# Mutating a minibinder against a bacterial VOC family protein

The target is a bacterial VOC family protein: MGLKDGKVGAAIAVTDIDRAVEFYEGKLGLHSNGDDPDGGRTYPCGGGTTLHVFPSPLARASGATAAGWTVEDVERTVDELIANGATCEQYSEGPFATDEKGLARMGSYVGAWIKDPDGNVLAIGNG

The starting binder: MKIRRFAILVDRNPAAPEALVVEVDEEGRVVRFEASAHPPVSREYAEEMKREYKGLEDELKTLEDAERYARENGLELVELN

The predicted pose of the binder on its target:
């Protein structure tokens, strides 16, 4: 019994929790059970996973992916995000170059990336 | 003279998918080999990836080598364009 048997979750620091709630709940469609003691939110996701978003003066987007989702249909997920007012990142070069919606396709792989208001990168792929 | 580009998807992790890119000449010889991750990474990390895959660069000298590597490892090889 150890870490390999435990569930791991992502934790994302943000500079403005109200702005983050507008994004994570309003655009990404995530739902929390209420405020956490640190002023943040915990968002249950698939398979019993969780995403924790919390305010911190130490918030700093690195440019690396902060959290990633595996979904069955990336294009449908992206279409829904766009309908909710989100926009995906666009990349013009390399094997992961995206189309106009932000979908990268390579063989059977489909992926997309989005940034929260602080620039934290969120990845979506079909695994 | 035409260069064809192919990618082998070596890591499908949504957080940081990785591909090996080979460019081949008209005779199928590999003339350029790169490891690529996404989102785009720092130069330092890119150099670490290159070192990690260096032995493979020496083994993948032709398109046929790349095709065999992908097949033997259950990976997809895709022509880029």
């Amino acid at each position: 019994m150890g870490l390999k048997d435990g569930k791991v979750g992502a934790a994302i620091a943000v500079t403005d929790i109200d702005r983050a709630v507008e994004f994570y709940e309003g655009k990404l469609g995530l739902h929390s059970n209420g405020d956490d003691p640190d002023g943040g939110r915990t968002y249950p996701c698939g398979g019993g996973t969780t995403l924790h978003v919390f305010p911190s003066p130490l918030a700093r987007a690195s440019g690396a992916t902060a959290a990633g989702w595996t979904v069955e249909d990336v294009e449908r997920t992206v279409d829904e995000l766009i309908a909710n007012g989100a926009t995906c990142e666009q990349y013009s070069e390399g094997p992961f170059a995206t189309d106009e919606k932000g979908l990268a396709r390579m063989g059977s792989y489909v992926g997309a990336w989005i940034k929260d208001p602080d620039g934290n990168v969120l990845a979506i792929g079909n695994g | 003279m035409k260069i064809r580009r192919f990618a082998i998807l070596v890591d499908r992790n949504p957080a940081a998918p990785e591909a090996l890119v080979v460019e081949v000449d008209e005779e199928g010889r590999v003339v350029r080999f790169e490891a690529s991750a996404h989102p785009p990474v720092s130069r330092e990390y890119a150099e670490e990836m290159k070192r990690e895959y260096k032995g493979l660069e020496d083994e993948l000298k032709t398109l046929e080598d790349a095709e065999r590597y992908a097949r033997e490892n259950g990976l997809e090889l895709v022509e880029l364009n």

All structures and effects are computed, resting on predictions of the interface rather than on measurements.

## Trial 1: phenylalanine in place of Leu9, histidine in place of Glu76

The binder's Leu9 rests against target Phe96, Met106 and Tyr109, while its Glu76 hydrogen-bonds to target Ser108. Compared with the starting binder, the variant is predicted to bind more weakly. It has no reliable pose, so contacts cannot explain the loss. The starting binder remains the parent sequence, which changes only when a trial improves on it.

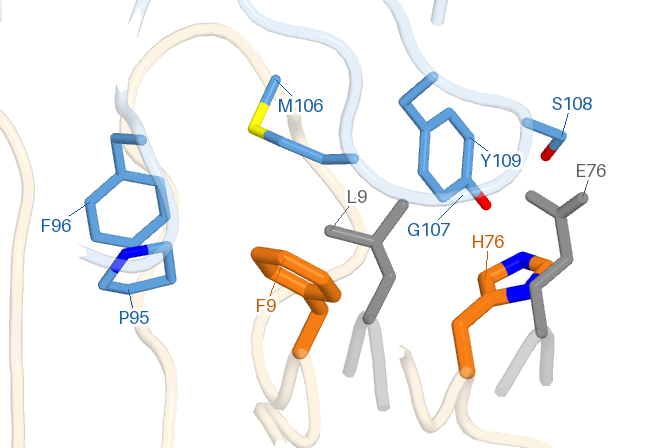
Phenylalanine in place of Leu9 and histidine in place of Glu76 near target Phe96 and Ser108, with old side chains gray, new ones orange and target residues blue. In every panel, a dashed line is a polar contact in that particular model; the text goes by what most predictions agree on, which may be fewer bonds.

## Trial 2: alanine in place of Pro17, proline in place of Glu18

Binder Pro17 lies in a loop against target Phe96, Tyr109 and Trp113, and neighboring Glu18 grazes that phenylalanine. Under these mutations, the predicted interface becomes much weaker. No dependable pose emerges. Proline restricts the backbone, so moving it from loop to strand may disturb both.

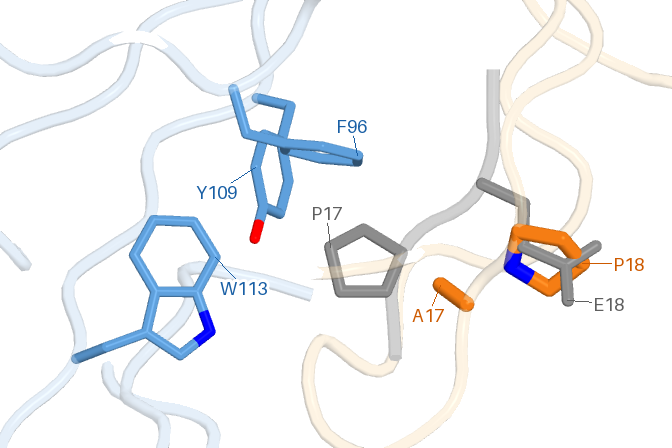
Alanine in place of Pro17 and proline in place of Glu18, near target Phe96, Tyr109 and Trp113.

## Trial 3: serine in place of Arg5, tryptophan in place of Pro39

Binder Arg5 brushes target Gly94, and the binder's Pro39 skims target Gly63, Thr65, Trp113 and Val121. Should the binder carry both mutations, its affinity is expected to fall. Ser5 makes no lasting contact, while Trp39 leans on target Tyr91. A large ring may gain a contact yet fit its loop poorly.

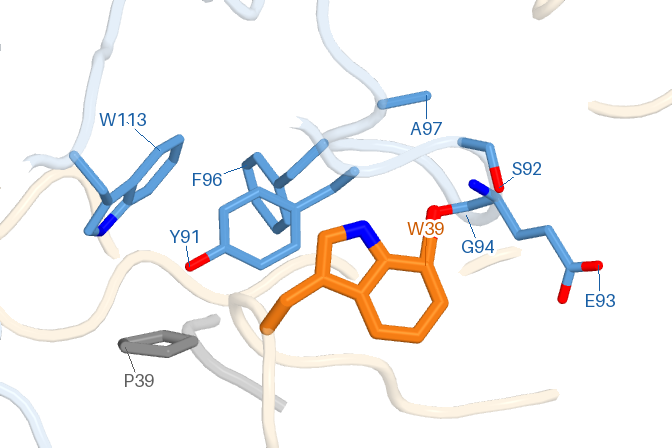
Tryptophan in place of Pro39, near target Tyr91, Phe96 and Trp113.

## Trial 4: lysine in place of Glu18, valine in place of Ser36

Binder Glu18 grazes target Phe96, and Ser36, on the binder's third strand, meets target Pro95. The prediction classes this pair as affinity-enhancing.

Lys18 remains peripheral, but Val36 covers both target Pro95 and Phe96, and binder Val41 gains contact with target Gly63 and Ala64. Valine favors strands and plausibly suits this nonpolar patch, though the charge reversal could also contribute. Both mutations join the parent sequence.

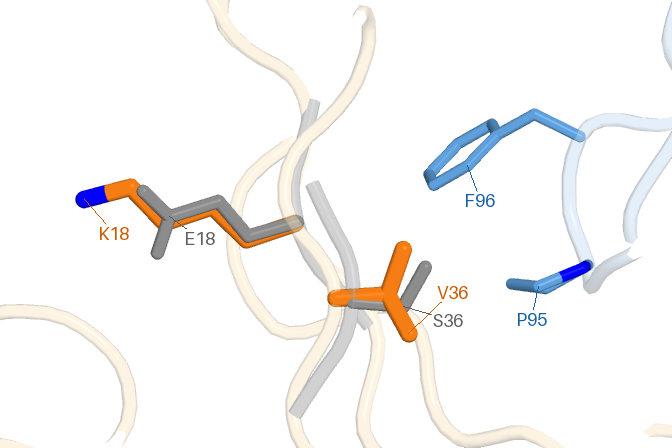
Valine in place of Ser36 and lysine in place of Glu18, near target Pro95 and Phe96.

## Trial 5: serine in place of Arg12, isoleucine in place of His38

Binder Arg12 reaches from a loop to hydrogen-bond with target Ser108, Asn126 and the Gly127 backbone. Binder His38 sits against target Tyr91, Phe96 and Trp113. With these mutations, the modelled binder appears to bind far less tightly.

Ile38 keeps the same aromatic neighbors, whereas Ser12 makes none of arginine's hydrogen bonds, probably because it is too short.

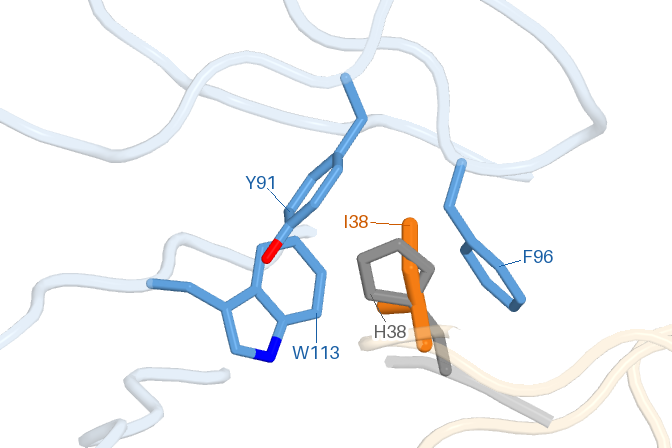
Isoleucine in place of His38, near target Tyr91, Phe96 and Trp113.

## Trial 6: asparagine in place of Val36, arginine in place of Glu76

Binder Val36 covers target Pro95 and Phe96, and binder Glu76 bonds to both the side chain and backbone of target Ser108. Once mutated, the binder is predicted to bind much more loosely.

Asn36 loses target Phe96, and Arg76 finds no stable partner. Arginine's side chain cannot accept hydrogen bonds as a carboxylate does, which may explain part of the loss.

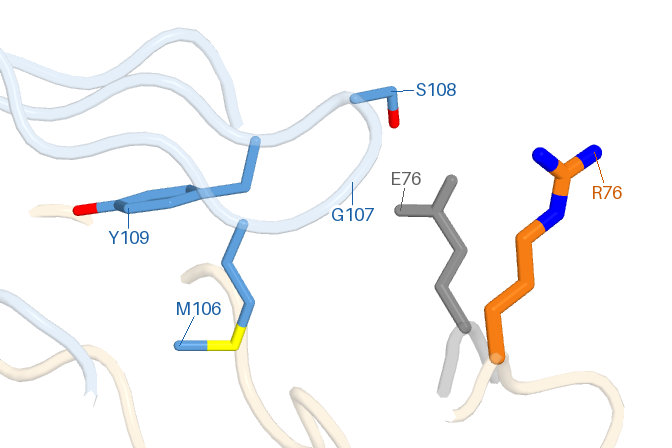
Arginine in place of Glu76, near target Gly107 and Ser108.

## Trial 7: glutamine in place of Arg12, tyrosine in place of His38

Binder Arg12 bonds to target Ser108, Asn126 and Gly127, while binder His38 meets the target's aromatic cluster. Against the parent sequence, the variant's computed binding is far weaker.

Tyr38 keeps the aromatic contacts and adds a hydrogen bond to the target's Glu93 backbone. Gln12 only brushes the target, suggesting that the new bond cannot make up for arginine's network.

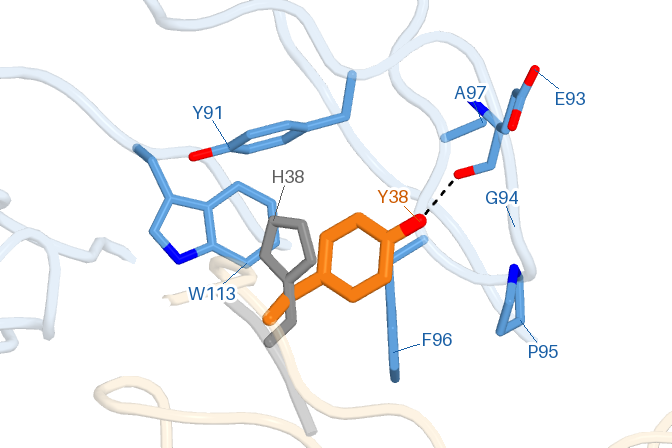
Tyrosine in place of His38, near target Tyr91, Glu93, Phe96 and Trp113.

## Trial 8: isoleucine in place of Val36, histidine in place of Pro39

Binder Val36 contacts target Pro95 and Phe96, and binder Pro39 lightly touches a patch including target Tyr91 and Trp113. Under these mutations, the interface is predicted to weaken.

Although larger, Ile36 loses target Phe96, and His39 merely grazes target Gly63. Shape may matter more here than added bulk.

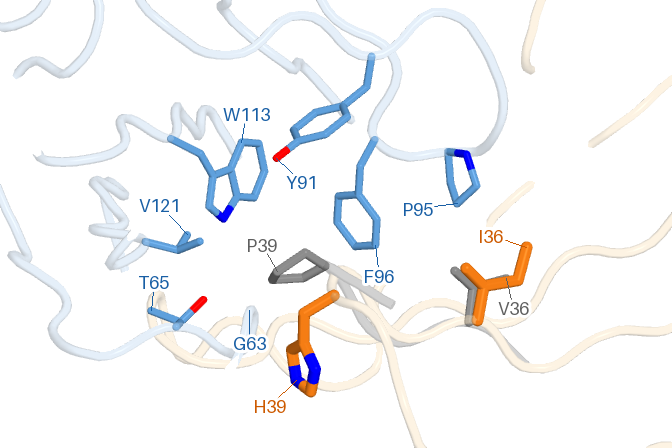
Histidine in place of Pro39 and isoleucine in place of Val36, near target Gly63, Pro95 and Phe96.

## Trial 9: leucine in place of Arg12, glutamate in place of Ala15

Besides hydrogen bonding, binder Arg12 lies against target Tyr109 and Gly127. The backbone of binder Ala15 bonds to target Thr65. Should the binder carry this pair, its predicted affinity drops sharply.

Glu15 preserves the backbone bond. Leu12 retains arginine's packing without its hydrogen bonds, and binder Leu9 loses target Phe96 and Tyr109. Packing alone seems insufficient at position 12.

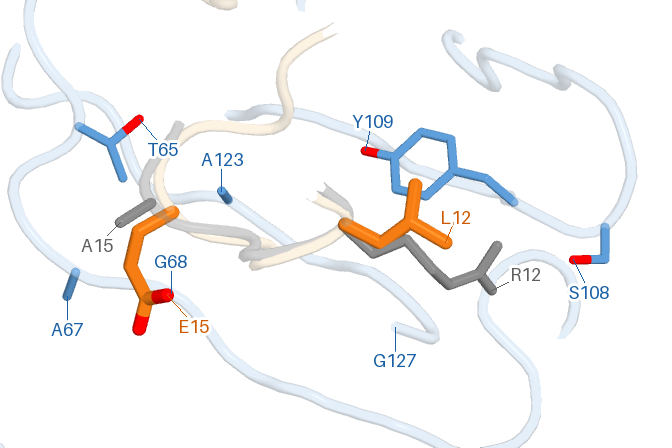
Leucine in place of Arg12 and glutamate in place of Ala15, near target Thr65, Tyr109 and Gly127.

## Trial 10: serine in place of Ala15, glycine in place of His38

Binder Ala15 bonds through its backbone to target Thr65, and binder His38 rests on target Tyr91, Phe96 and Trp113. This pair is computed to be affinity-enhancing.

Both new residues touch the target only lightly, but binder Pro39 now settles against the aromatic cluster, its backbone hydrogen-bonded to target Trp113. Small, flexible glycine may let its neighbor move in, although its effect is not separated from serine's. Both mutations enter the parent sequence.

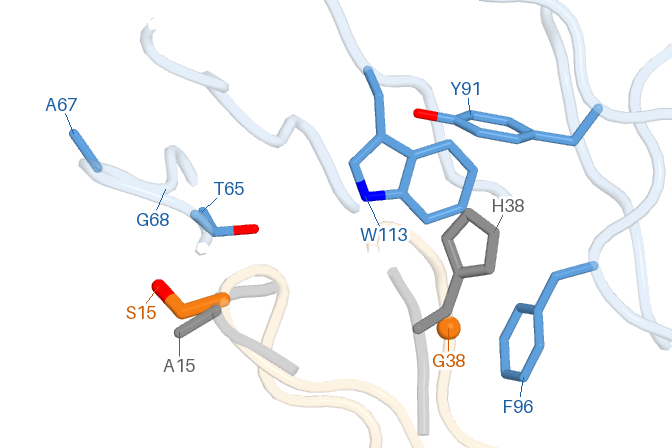
Glycine in place of His38 and serine in place of Ala15, near target Thr65, Tyr91, Phe96 and Trp113.

## Trial 11: alanine in place of both Pro39 and Glu76

Binder Pro39 now engages target Tyr91, Phe96 and Trp113, while binder Glu76 still bonds to target Ser108. With both alanines, the binder appears in the prediction to hold far less tightly. Its placement is uncertain, but trimming these side chains plausibly weakens separate anchors at once.

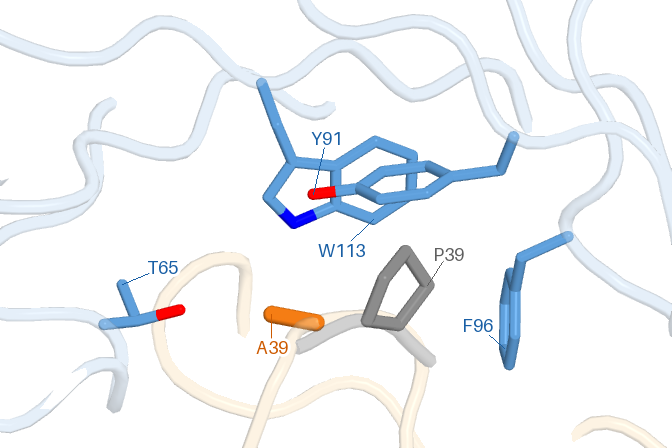
Alanine in place of Pro39, near target Tyr91, Phe96 and Trp113.

## Trial 12: arginine in place of Ala7, tyrosine in place of Glu76

Ala7, on the binder's first strand, touches target Met106, and binder Glu76 meets target Gly107 and Ser108. Once both mutations are made, predicted binding is much looser. No trustworthy pose results, so crowding by arginine and loss of the carboxylate are only possible explanations.

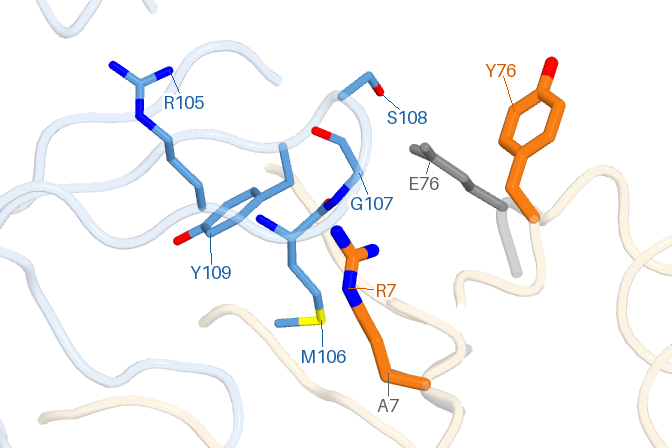
Tyrosine in place of Glu76 and arginine in place of Ala7, laid onto the parent's pose near target Met106 and Ser108.

## Trial 13: valine in place of Leu9, asparagine in place of Asp11

On the binder's first strand, Asp11 has no consistent target partner, while Leu9 contacts target Met106 and Tyr109. Relative to the parent sequence, the variant is predicted to bind more tightly.

Val9 keeps leucine's partners and Asn11 remains unengaged, but binder Arg12 gains a hydrogen bond to the target's Ser108 backbone. Either the smaller side chain or the removal of a neighboring negative charge may help position the arginine. Both mutations are carried forward.

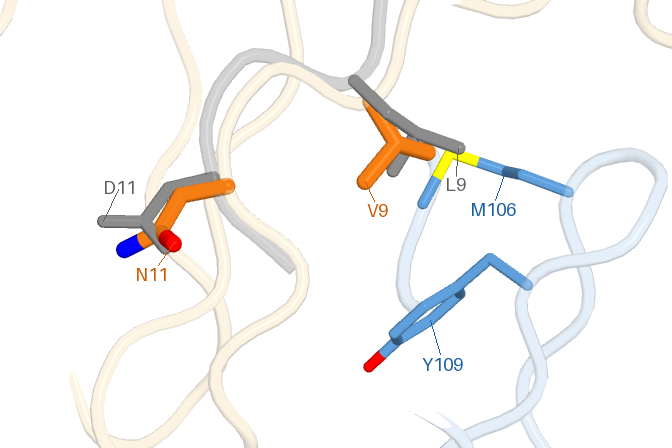
Valine in place of Leu9 and asparagine in place of Asp11, with target Met106 and Tyr109.

## Trial 14: phenylalanine in place of Arg12, methionine in place of Val78

Binder Arg12 bridges target Ser108, Asn126 and Gly127, and binder Val78 rests on target Met106 and Gly107. Under these mutations, the modelled interface weakens greatly.

Phe12 scarcely reaches target Gly127, while Met78 contacts target Gly107 and Ser108. A phenyl ring offers bulk without hydrogen-bond donors, a likely handicap here.

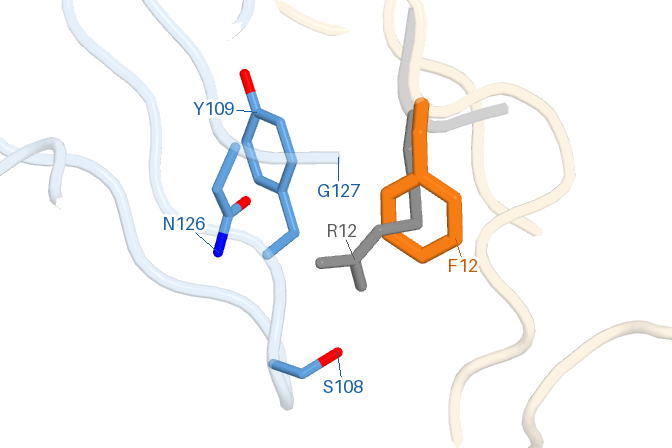
Phenylalanine in place of Arg12, near target Ser108, Tyr109, Asn126 and Gly127.

## Trial 15: proline in place of Arg12, threonine in place of Glu76

The binder's Arg12 and Glu76 both hydrogen-bond to target Ser108. Should both be replaced this way, affinity is expected to fall steeply.

Pro12 touches only target Gly127, Thr76 has no persistent contact, and binder Pro14 loses target Gly68 and Thr70. Neither short replacement seems able to reach the serine.

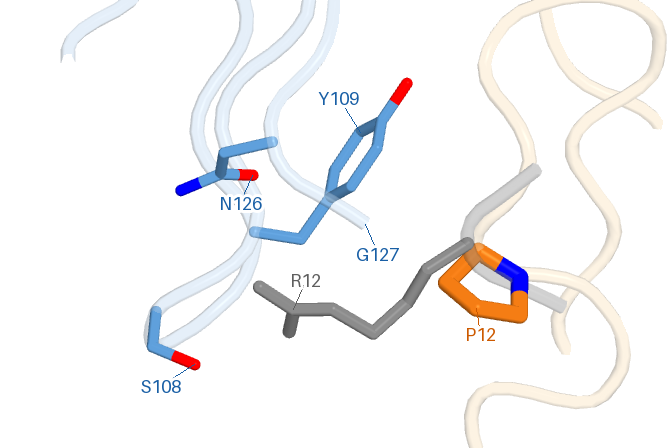
Proline in place of Arg12, near target Ser108, Asn126 and Gly127.

## Trial 16: phenylalanine in place of Ala19, histidine in place of Glu76

Ala19, on the binder's second strand, fits against target Phe96 and Met106, while binder Glu76 holds target Ser108. The prediction marks this pair as strongly affinity-reducing.

Phe19 adds contact with target Tyr109, but the binder shifts, its Val9 loses target Met106 and Tyr109, and His76 is disengaged. The large ring may displace neighboring contacts, compounding the loss of glutamate.

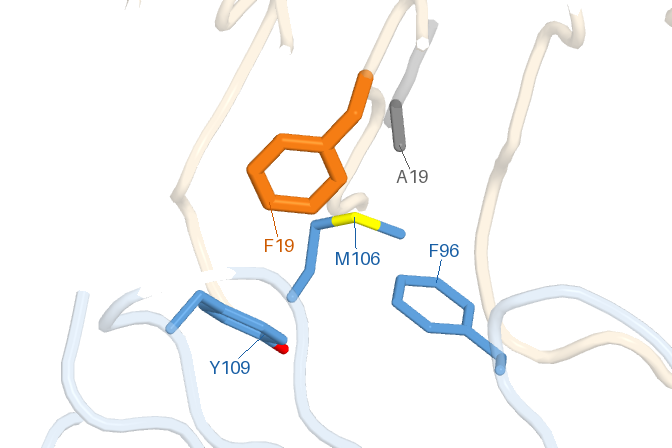
Phenylalanine in place of Ala19, near target Phe96, Met106 and Tyr109.

## Trial 17: lysine in place of Arg12, leucine in place of Glu76

Binder Arg12 bonds to target Ser108, Asn126 and Gly127, sharing the serine with binder Glu76. With these mutations, the modelled binder appears to bind much less tightly.

Lys12 retains only the bond to the target's Gly127 backbone, and Leu76 makes glancing contacts. Positive charge alone may not substitute for arginine's branched array of donors, though the simultaneous loss of glutamate clouds that inference.

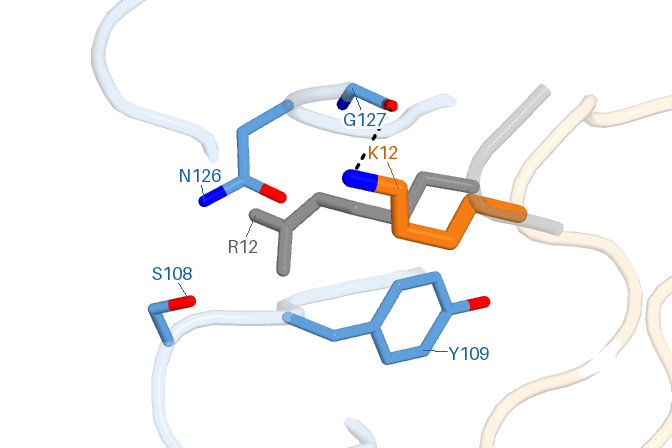
Lysine in place of Arg12, near target Ser108, Asn126 and Gly127.

## Trial 18: leucine in place of Val36, isoleucine in place of Glu76

Binder Val36 sits on target Pro95 and Phe96, and binder Glu76 bonds to target Ser108. Once it carries these mutations, the binder is expected to bind far more loosely. The pose is too uncertain to show why, although isoleucine's side chain cannot reproduce glutamate's hydrogen bonds.

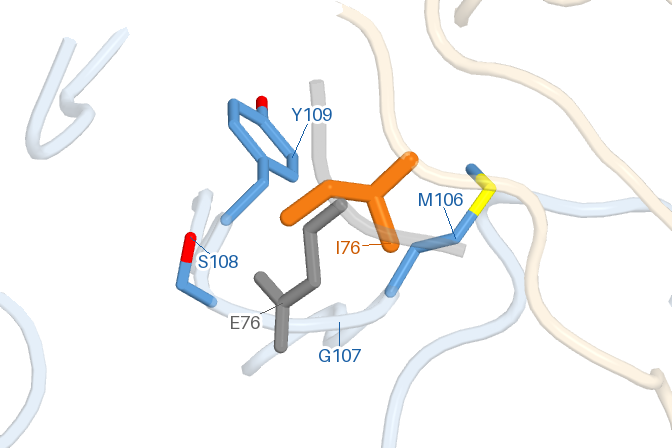
Isoleucine in place of Glu76, near target Gly107 and Ser108.

## Trial 19: asparagine in place of both Glu76 and Val78

These binder loop residues together cover target Met106, Gly107 and Ser108. Beside the parent sequence, the variant is predicted to bind far more weakly.

Asn78 keeps valine's partners, but Asn76 makes no regular contact, and binder Arg12 loses its bond to the target's Ser108 backbone. Polarity seems insufficient without glutamate's reach or charge.

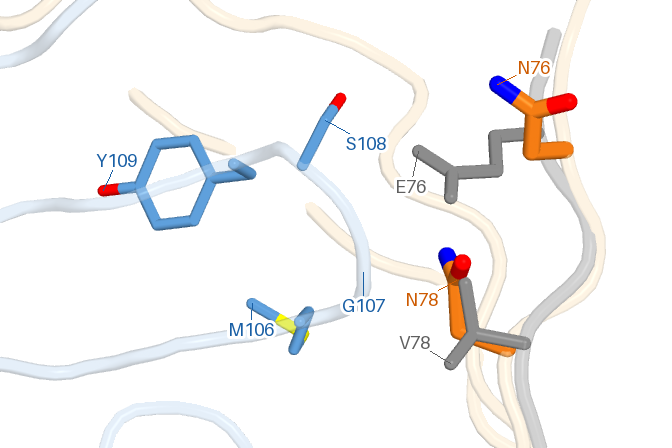
Asparagine in place of both Val78 and Glu76, near target Met106, Gly107 and Ser108.

## The resulting binder

The best design is the trial 13 variant, predicted to bind far more tightly than the starting binder. It carries Val9, Asn11, Ser15, Lys18, Val36 and Gly38, and its interface is modelled with confidence.

Its sequence: MKIRRFAIVVNRNPSAPKALVVEVDEEGRVVRFEAVAGPPVSREYAEEMKREYKGLEDELKTLEDAERYARENGLELVELN

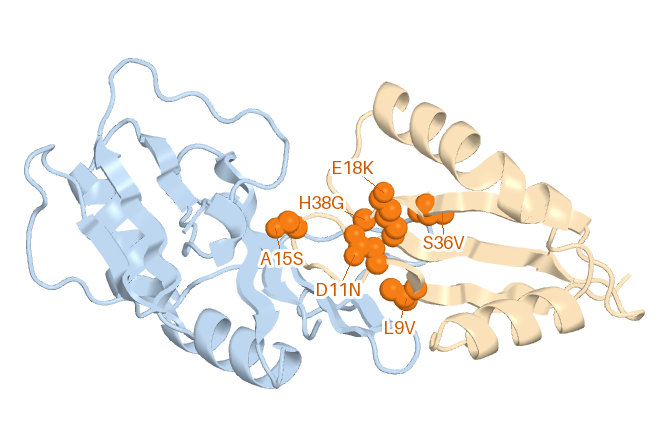
The final complex, with the target pale blue, the binder pale orange and side chains that differ from the start as orange spheres.

## What this target wants from a binder

Because every trial pairs mutations, preferences at single positions are inferences. The predictions most consistently favor binder Arg12 and Glu76, long, charged side chains that converge on target Ser108, with the arginine also bonding to target Asn126 and Gly127. Every variant replacing either fares worse.

Elsewhere, they favor compact nonpolar side chains. The binder's Val9, Ala19, Val21, Val36 and Val78 cover the surface around target Pro95, Phe96, Met106 and Tyr109. Binder Pro17 and Pro39 meet the target's aromatic rings, with binder Gly38 apparently making room. Binder Pro14 extends the interface to target Trp69, and binder Pro40 to target Val121.

The predictions argue against trading the hydrogen-bond network for hydrophobic bulk, removing the binder's Pro17 or Pro39, or enlarging its Ala7, Ala19 or Val36.